# Substitutions in an antibody Fv against biphenyl 2,3-dioxygenase

The target is biphenyl 2,3-dioxygenase: MGEFVTVGKASNVPEGEFLVAELDGQNVVVAHVEGEFCAIGEECHHAGGPLGDGTLDGWEIECPWHASRFDVRTGEATMPPATEPVPTYAVMIDGDDIQVASA

The starting Fv, numbered sequentially along each chain: VH: QVQLVQSGAEVKKPGASVKVSCKASGYFSDYYLINWMRQAPGQGLEWMGWIINYGGRTKYADKFQGRVTFTLDTSISTAYMELSRLRSDDTAVYYCARLEDGEVYFKYWGQGTLVTVSS VL: DVVMTQSPLSLPVTLGQPASISCRSSQSLLSSNGNTYLHWYLQKPGQSPQLLIYKASNRASGVPDRFSGSGSGTDFTLKISRVEAEDVGVYYCMQYRKTPPTFGQGTKLEIK

The two are predicted to dock like this:
């Protein structure tokens, strides 16, 4: 597990929203759903599309290019055309700080 | 090989709605998206959104959210774009274009449908 | 939204001479996968747009080799080595790195 890095403030990411942050040169989506913060890789596995430009619907984020969906908790592809998962990242909340680490 | 044939030109009054069809033929991947663009007279192109052939899913450009509806009848391979509460600045040629699986550029375009909104 | 700026907007060219069109994006179009999501279209008079170049430098099927694209990041160029009469029309760059996809204003190429 990599070192935790502060990527934003929890107060700036309301329920049902997400932010995009950079960790070690890679973009990460950090989503706030049902009181939990989850983090997955921002690059859609299907064609490399930007999940950060996508839509968060419950626990799923939808890629804006080809409408693949991924579960933000597990990184698993939940709707085609994508079939392979995106990476997950560890998240902890320290006060108002959102901290993320590579797994 | 892939062809997109659109419905004919329309003349509408402000406040009305228009529904443009786009029939696709030729090779079909398992998943394809029909994108809609428009081009006002003498101006450039503007993206309106897409519909995918699976699960009824759509994406609308923010400018058109709440005024445009995309539908797709897969049994006849025909997409529809309906734009409501028309204004004079909605006068444009409306295009459908197919976004192929794995690609983010529009290789195949319909011939365009002129919608004229005038009082 | 990513703003795409083309220059020139009007391009009169003598038959057989080269032509060059510039496109600049307000944000980098390079993805971490190494692809650059900048595309070029030609809209001939009275026709719908047709794809010329995809991903900055790849010619679409059937496009003559006198057309070439170059650039990366934010600055891109479409070149025609020898302009022919059939090349008349409006040229658009388009990005689809970010949603919404956006087009340049267009460059109208005319013969002399």
């Amino acid at each position: 597990m990599g070192e935790f890095v502060t990527v934003g403030k929890a107060s700036n990411v309301p329920e049902g929203e997400f932010l995009v942050a950079e960790l070690d040169g890679q973009n990460v989506v950090v989503a706030h759903v049902e009181g939990e913060f989850c983090a997955i890789g921002e690059e859609c596995h299907h064609a490399g599309g930007p999940l950060g430009d996508g839509t968060l619907d419950g626990w799923e984020i939808e890629c804006p290019w080809h409408a693949s969906r991924f579960d933000v908790r597990t990184g698993e592809a939940t709707m085609p055309p994508a079939t392979e998962p995106v990476p997950t990242y560890a998240v902890m909340i320290d006060g108002d700080d959102i901290q993320v680490a590579s797994a | 090989q892939v062809q997109l044939v659109q419905s004919g030109a329309e003349v509408k009054k402000p406040g009305a709605s228009v529904k443009v069809s786009c029939k696709a033929s030729g090779y079909f991947s398992d998943y394809y998206l029909i994108n809609w663009m428009r081009q006002a007279p003498g101006q450039g192109l503007e993206w309106m959104g897409w519909i995918i052939n699976y699960g009824g899913r759509t994406k609308y450009a923010d400018k058109f959210q709440g005024r445009v509806t995309f539908t797709l009848d897969t049994s006849i391979s025909t997409a529809y774009m309906e734009l409501s509460r028309l204004r004079s600045d909605d006068t444009a040629v409306y295009y459908c274009a197919r976004l192929e699986d794995g690609e983010v550029y529009f290789k195949y375009w319909g011939q365009g449908t002129l919608v004229t909104v005038s009082s | 939204d990513v703003v795409m700026t083309q220059s020139p907007l009007s391009l009169p060219v003598t038959l057989g001479q080269p032509a060059s069109i510039s496109c600049r994006s307000s944000q980098s179009l390079l993805s971490s996968n190494g692809n650059t999501y900048l595309h070029w279209y030609l809209q001939k008079p009275g026709q719908s747009p047709q794809l010329l170049i995809y991903k900055a430098s790849n010619r679409a099927s059937g496009v003559p080799d006198r057309f070439s694209g170059s650039g990366s990041g934010t600055d891109f160029t479409l070149k025609i080595s020898r302009v022919e009469a059939e090349d008349v029309g409006v040229y658009y760059c388009m990005q689809y790195r970010k949603t919404p996809p956006t087009f340049g204003q267009g460059t109208k190429l005319e013969i002399k």

All structures and binding effects described here are computed, not measured.

## Heavy-chain Tyr31→Arg + Val104→Thr + light-chain Arg97→Met

Heavy-chain Tyr31 rests on target Pro80 and Pro81, and Val104 on target Trp65, which light-chain Arg97 grazes. Predicted affinity falls far below that of the starting design, which remains the current lead. The mutant cannot be placed reliably, so contacts do not explain the drop.

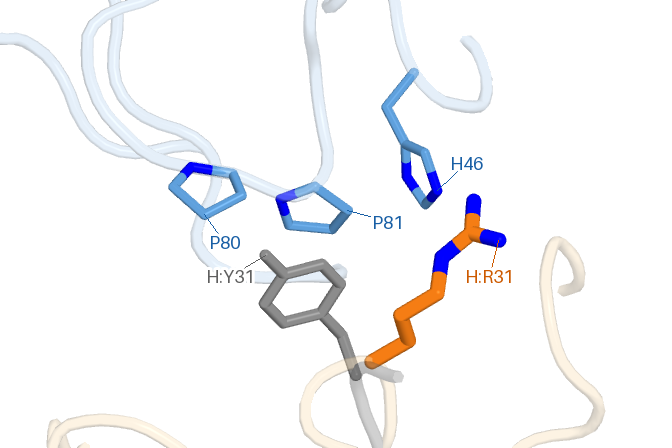
Heavy-chain Tyr31→Arg near target His46, Pro80 and Pro81, with the old side chain gray, the new one orange and target residues blue. Each close-up shows one of several predicted models, with close polar atoms joined by dashes; the discussion ignores those that don't recur across predictions.

## Heavy-chain Tyr31→Lys + Arg57→Gly

Tyr31 covers the target prolines, while Arg57 touches target Ala67 and Met79 and hydrogen-bonds to the Ala67 backbone. Predicted affinity is about unchanged, and neither substitution is kept. Neither new residue holds a steady contact, but the Fv sits differently, which may compensate.

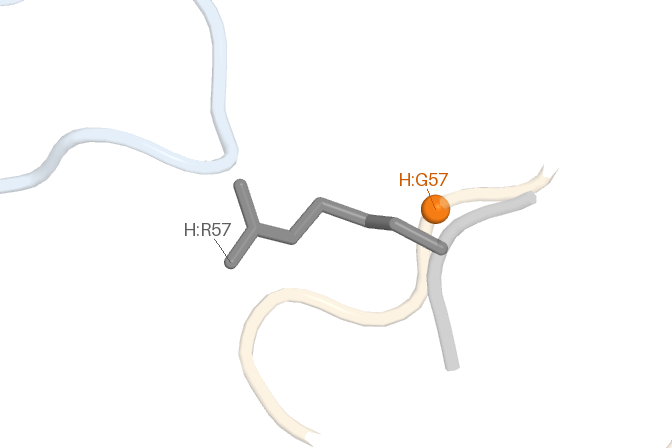
Heavy-chain Arg57→Gly, with no target residue close enough to draw.

## Heavy-chain Arg57→Ile + Gly102→Asp

Arg57 bonds to the target Ala67 backbone, and Gly102 brushes target His46, Ala47 and His66. The mutant scores below the current lead. Its binding mode is uncertain, though isoleucine's side chain cannot hydrogen-bond and aspartate may restrict a flexible loop.

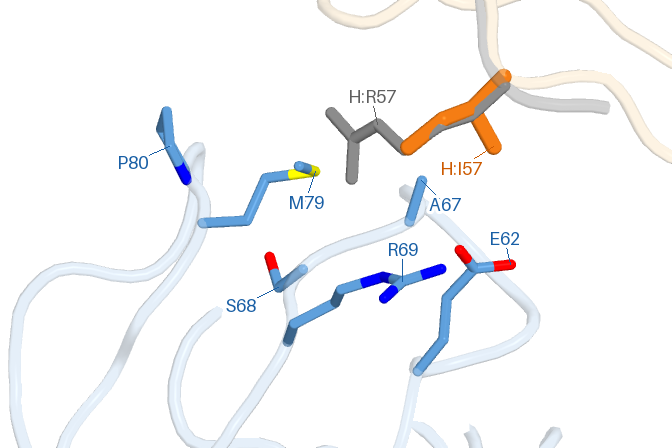
Heavy-chain Arg57→Ile near target Ala67, Arg69 and Met79.

## Heavy-chain Thr58→Ala + light-chain Asn33→Ile

Thr58 has no lasting target contact, and Asn33 only skims target Glu43, Ala47 and Gly48. The mutant scores about level with the current lead and is set aside. Neither replacement engages the target. Heavy-chain Glu100 and Asp101 lose hydrogen bonds to target His66 and His46, suggesting these bonds are dispensable.

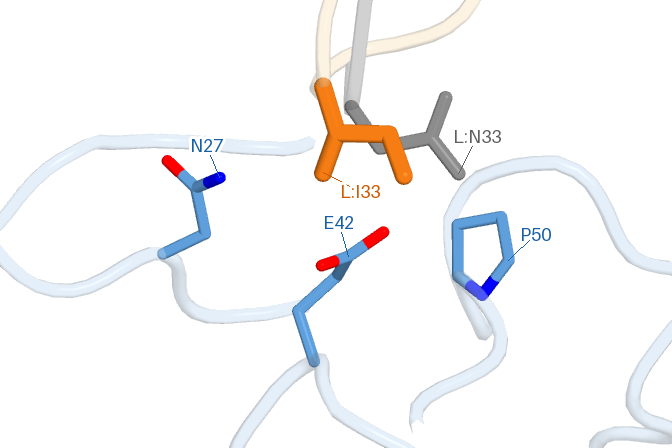
Light-chain Asn33→Ile with target Asn27, Glu42 and Pro50.

## Heavy-chain Leu33→Tyr + Ile52→Ser + light-chain Tyr37→Phe

The original residues lie against target His66, Ala67 and Trp65, respectively. This combination is computed to be strongly unfavorable, and no dependable complex emerges. Tyrosine may crowd His66 while serine removes nonpolar surface, but the effects cannot be separated.

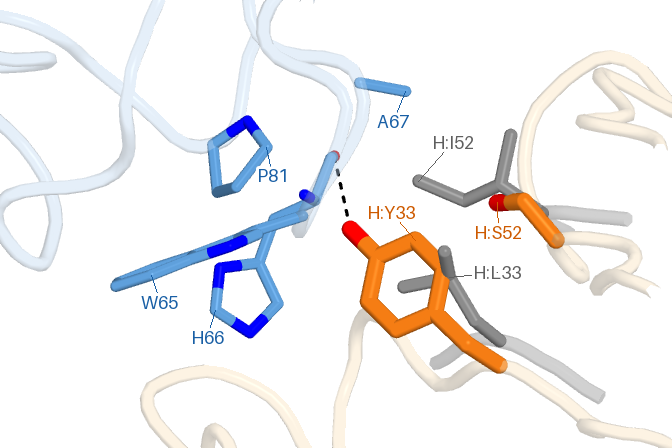
Heavy-chain Leu33→Tyr + Ile52→Ser near target His66, Ala67 and Pro81.

## Heavy-chain Arg57→Thr + Leu99→Ile

Arg57 reaches target Ala67 and Met79, and Leu99 leans on target His66. The mutant is predicted to bind much more weakly, with no clear placement. Both replacements branch close to the backbone, which might cost reach or fit.

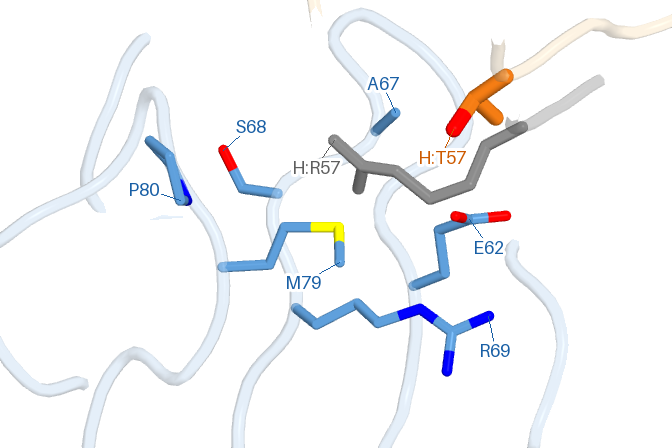
Heavy-chain Arg57→Thr near target Ala67, Arg69 and Met79.

## Heavy-chain Tyr54→Gly + light-chain Arg97→Gly

Tyr54 lies on target Pro80, while Arg97 lightly touches target Pro50 and Trp65. Predicted affinity falls sharply. No trustworthy structure results, but the glycines plausibly remove ring-to-proline packing and loosen both loops.

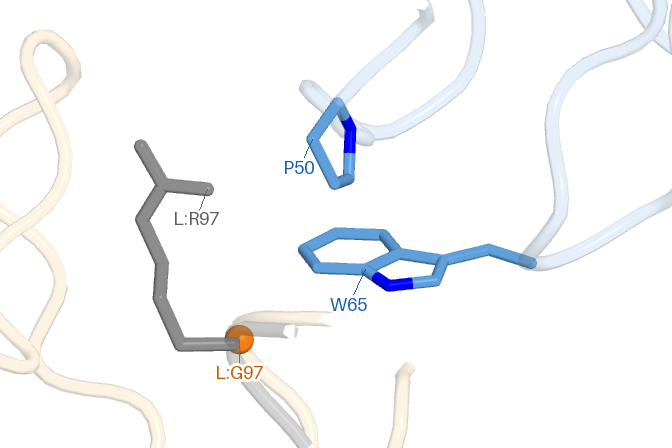
Light-chain Arg97→Gly near target Pro50 and Trp65.

## Heavy-chain Leu33→Tyr + light-chain Thr99→Gly

Leu33 contacts target His66. Thr99 touches target Pro64 and bonds through its backbone to target Asp53. The pair scores far below the current lead, with contacts unresolved. Tyrosine at heavy-chain 33 again accompanies a loss, consistent with limited room beside His66.

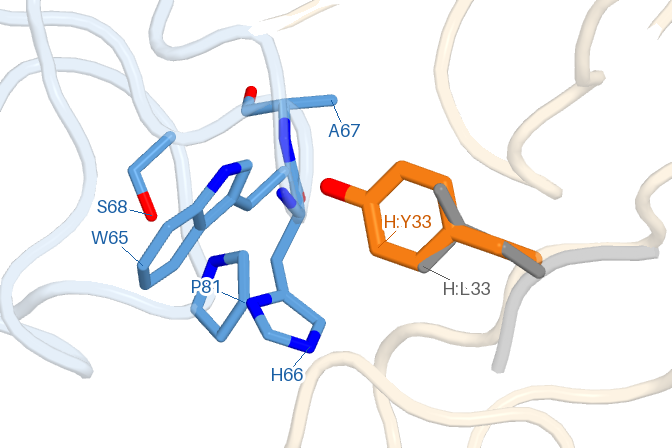
Heavy-chain Leu33→Tyr near target Trp65, His66 and Ala67.

## Heavy-chain Trp50→Ile + Glu103→Tyr

Trp50 fits against target Pro64 and Ala67 and hydrogen-bonds to the Pro64 backbone. The Glu103 backbone bonds to target His66. Much weaker binding is predicted. The geometry is uncertain, but isoleucine lacks both tryptophan's broad face and its hydrogen-bond donor, a possible cause.

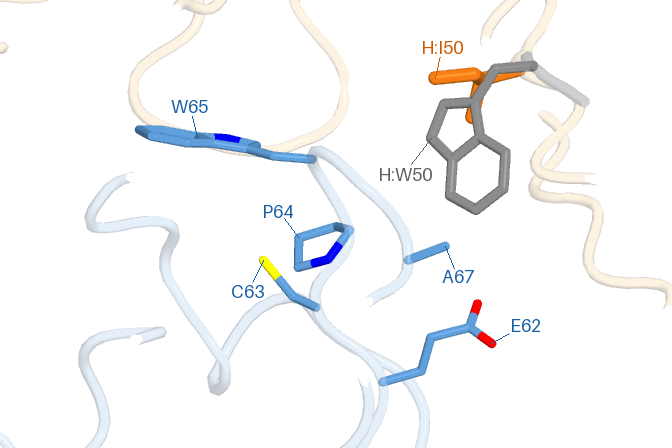
Heavy-chain Trp50→Ile near target Pro64, Trp65 and Ala67.

## Heavy-chain Trp50→Asn + Val104→Trp

Trp50 meets target Pro64 and Ala67, and Val104 meets target Trp65. The exchange is computed to be highly unfavorable and yields no convincing arrangement. Asparagine may leave a gap at one site while tryptophan overfills the other.

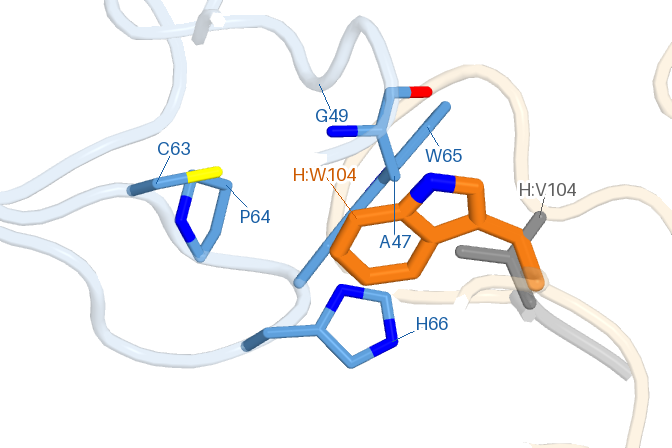
Heavy-chain Val104→Trp near target Ala47, Trp65 and His66.

## Heavy-chain Glu103→Asp + light-chain Tyr37→Phe

Glu103 bonds through its backbone to target His66, and Tyr37 sits against target Trp65. Predicted affinity barely moves, so the starting design is still the current lead. Both contacts survive, probably because a backbone bond tolerates a shorter side chain and ring packing needs no hydroxyl.

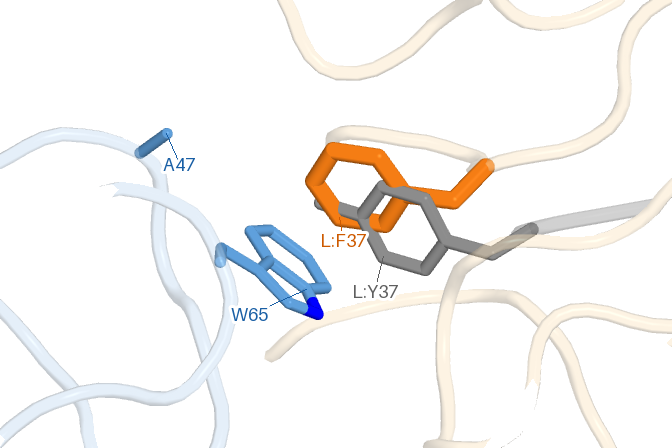
Light-chain Tyr37→Phe beside target Ala47 and Trp65.

## Heavy-chain Leu33→Tyr + Tyr54→Phe

Leu33 touches target His66, and Tyr54 touches target Pro80. The mutant scores below the current lead and has no reliable orientation. Since phenylalanine preserves the ring at 54, the recurring Tyr33 is the likelier cause, though it is not tested alone.

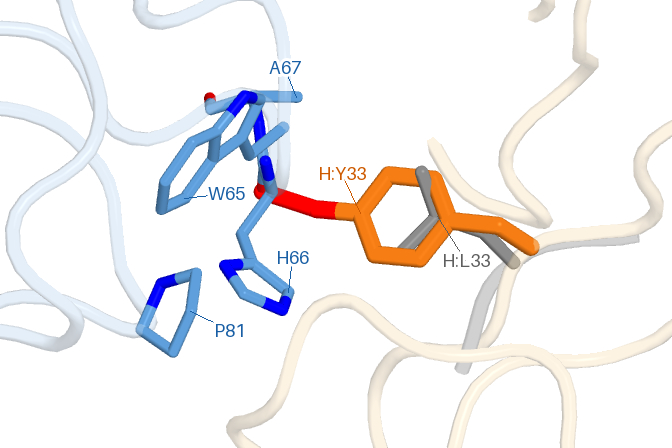
Heavy-chain Leu33→Tyr near target His66, Ala67 and Pro81.

## Heavy-chain Gly55→Asp + light-chain Ser31→Asn

Gly55 makes no consistent contact, and Ser31 just reaches target Gly48. Predicted affinity rises, and this mutant becomes the current lead.

Asn31 hydrogen-bonds to the Gly48 backbone, perhaps because its amide extends farther than serine's hydroxyl, while Asp55 only grazes target Met79. Heavy-chain Tyr54 adds packing against Met79, and the light-chain Tyr96 backbone bonds to target Trp65. These gains apparently outweigh losing the heavy-chain Glu100 and Asp101 hydrogen bonds and Trp50's packing against target Pro64. Neither substitution can be credited alone.

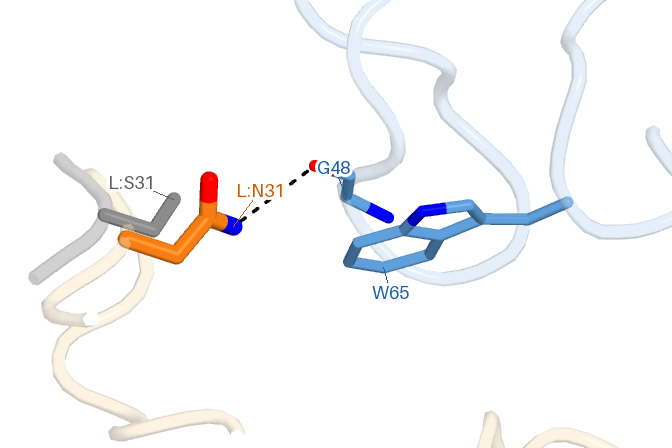
Light-chain Ser31→Asn beside target Gly48 and Trp65.

## Heavy-chain Trp50→Tyr + Arg57→Glu

In the current lead, Trp50 and Arg57 bond to the target backbone at Pro64 and Ala67, and Arg57 forms a salt bridge with target Glu62 while lying against target Arg69. Predicted affinity falls steeply, with no credible complex. Glutamate might repel Glu62 despite attracting Arg69, and tyrosine may not reproduce tryptophan's bonding geometry.

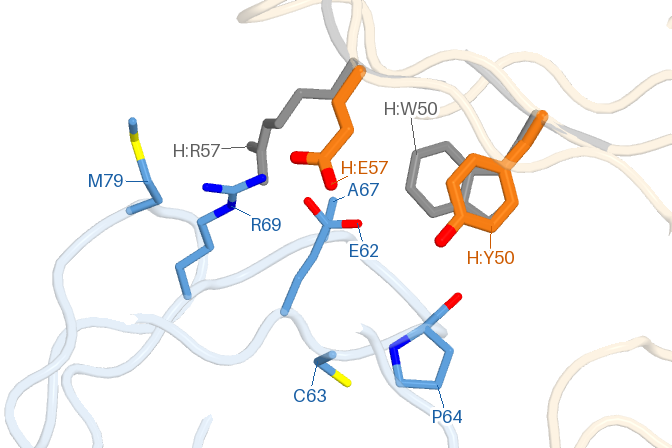
Heavy-chain Trp50→Tyr + Arg57→Glu near target Glu62, Pro64, Ala67 and Arg69.

## Heavy-chain Tyr54→Thr + Glu103→Asp

Tyr54 now spans target Met79 and Pro80, and the Glu103 backbone still bonds to target His66. The mutant is predicted to bind more weakly. Asp103 keeps that bond, but Thr54 loses touch with the target. Because Asp103 appears in an earlier neutral mutant, the missing ring is the likelier explanation.

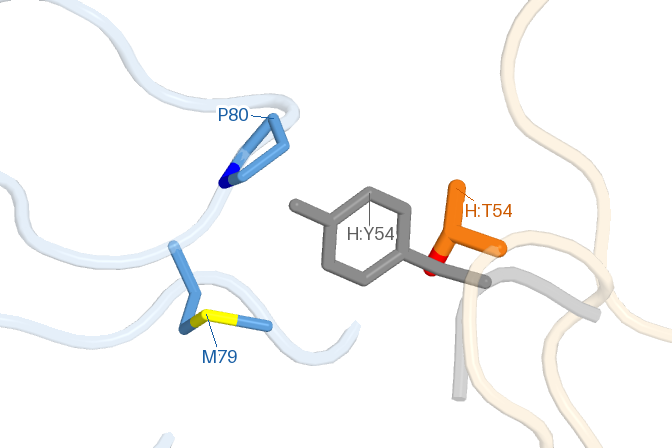
Heavy-chain Tyr54→Thr beside target Met79 and Pro80.

## Heavy-chain Gly102→His + Val104→Thr + light-chain Tyr37→Met

Gly102 skims target His46, Ala47 and His66, while Val104 and Tyr37 both contact target Trp65. The combination is computed to be favorable, and all three substitutions carry forward.

His102 packs against His46 and hydrogen-bonds to it, supplying a polar ring where glycine has no side chain. Thr104, similar in shape to valine, and the flexible Met37 both stay against Trp65, joined by light-chain Asn31. Heavy-chain Trp50 loses its bond to target Pro64. The His46 contact is a plausible but unisolated source of the gain. Thr104, also present in the first mutant, evidently can be accommodated.

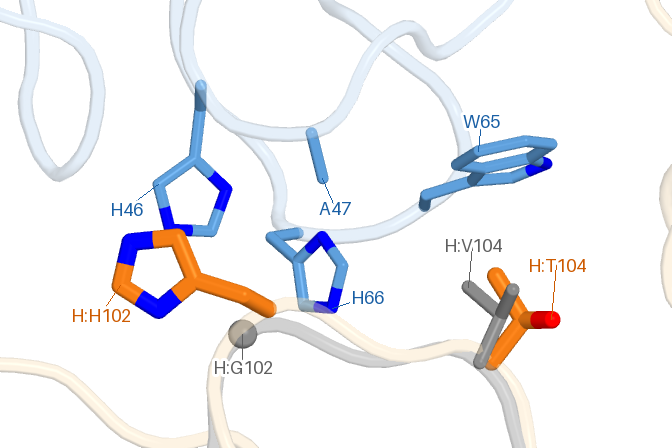
Heavy-chain Gly102→His + Val104→Thr near target His46, Trp65 and His66.

## Light-chain Lys98→Ser + Thr99→Ile

Lys98 forms a salt bridge with target Asp53, and Thr99 now only brushes target Pro64. The mutant is predicted to bind more tightly and becomes the current lead.

Ser98 makes no steady contact, while Ile99 settles against target Trp65. Heavy-chain Trp50 gains a bond to the Trp65 backbone and packing against target His66, and heavy-chain Tyr31 reaches target Thr83. Heavy-chain Arg57 leaves both its salt bridge with target Glu62 and the like charge of target Arg69. Heavy-chain His102 loses its earlier bond to target His46 but bonds to that residue's backbone. Better burial of Trp65 may more than repay the lost salt bridges.

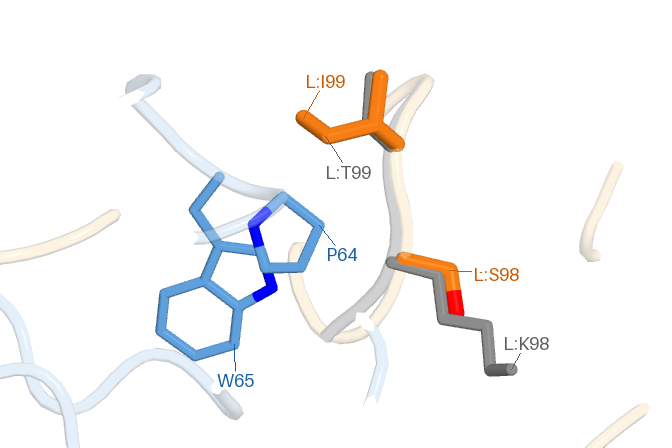
Light-chain Lys98→Ser + Thr99→Ile near target Pro64 and Trp65.

## Heavy-chain Tyr54→Ile + Arg57→Val

Tyr54 covers target Met79 and Pro80. Arg57 touches Met79 and bonds to the target backbone at Ala67 and Pro80. The mutant scores far below the current lead, and its placement is unreliable. Short aliphatic side chains probably replace neither the ring's surface nor arginine's hydrogen bonds.

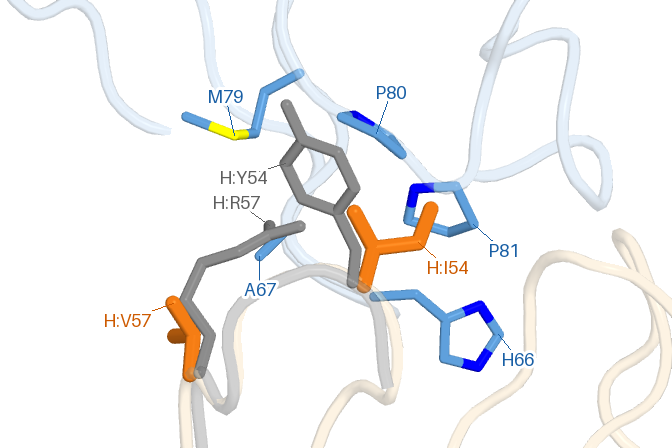
Heavy-chain Tyr54→Ile + Arg57→Val near target Ala67, Met79 and Pro80.

## The final design

The best design scores far above the start and has a confidently predicted interface. It carries heavy-chain Gly55→Asp + Gly102→His + Val104→Thr and light-chain Ser31→Asn + Tyr37→Met + Lys98→Ser + Thr99→Ile.

Its sequence: VH: QVQLVQSGAEVKKPGASVKVSCKASGYFSDYYLINWMRQAPGQGLEWMGWIINYDGRTKYADKFQGRVTFTLDTSISTAYMELSRLRSDDTAVYYCARLEDHETYFKYWGQGTLVTVSS VL: DVVMTQSPLSLPVTLGQPASISCRSSQSLLNSNGNTMLHWYLQKPGQSPQLLIYKASNRASGVPDRFSGSGSGTDFTLKISRVEAEDVGVYYCMQYRSIPPTFGQGTKLEIK

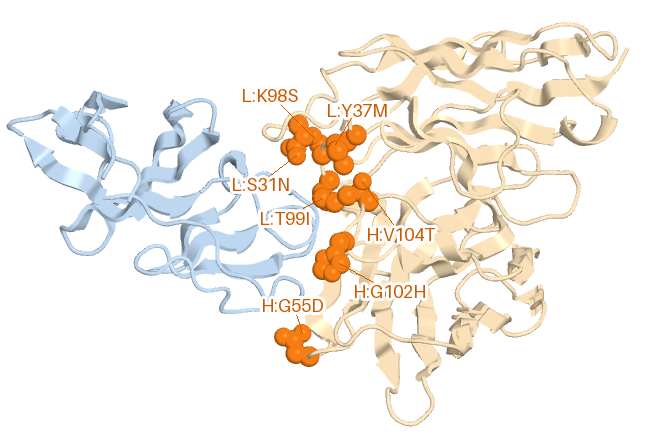
The final complex, with the target pale blue, the binder pale orange and side chains that differ from the start as orange spheres.

## What this target wants from a binder

The predictions favor surrounding target Trp65 and His66 with well-fitted, largely nonpolar side chains. Light-chain Met37, Tyr96 and Ile99 and heavy-chain Thr104 line Trp65, while heavy-chain Leu33, Trp50 and Leu99 meet His66. Aromatic rings at heavy-chain 31 and 54 cover target Met79 through Pro81.

Around this core, the favored design places polar groups that reach the target backbone: light-chain Asn31 at Gly48, heavy-chain His102 at His46, and heavy-chain Arg57 at Ala67 and Pro80. Light-chain Ser32, Asn33 and Arg97 engage target Glu42, Glu43 and Asp53, though individual salt bridges appear expendable.

Because substitutions always come in groups, the cautions are inferences. On the heavy chain, the predictions disfavor tyrosine at 33, replacing Trp50, removing the ring at 54, and branched or acidic residues at 57, where the only neutral replacement, glycine, comes with a different binding orientation.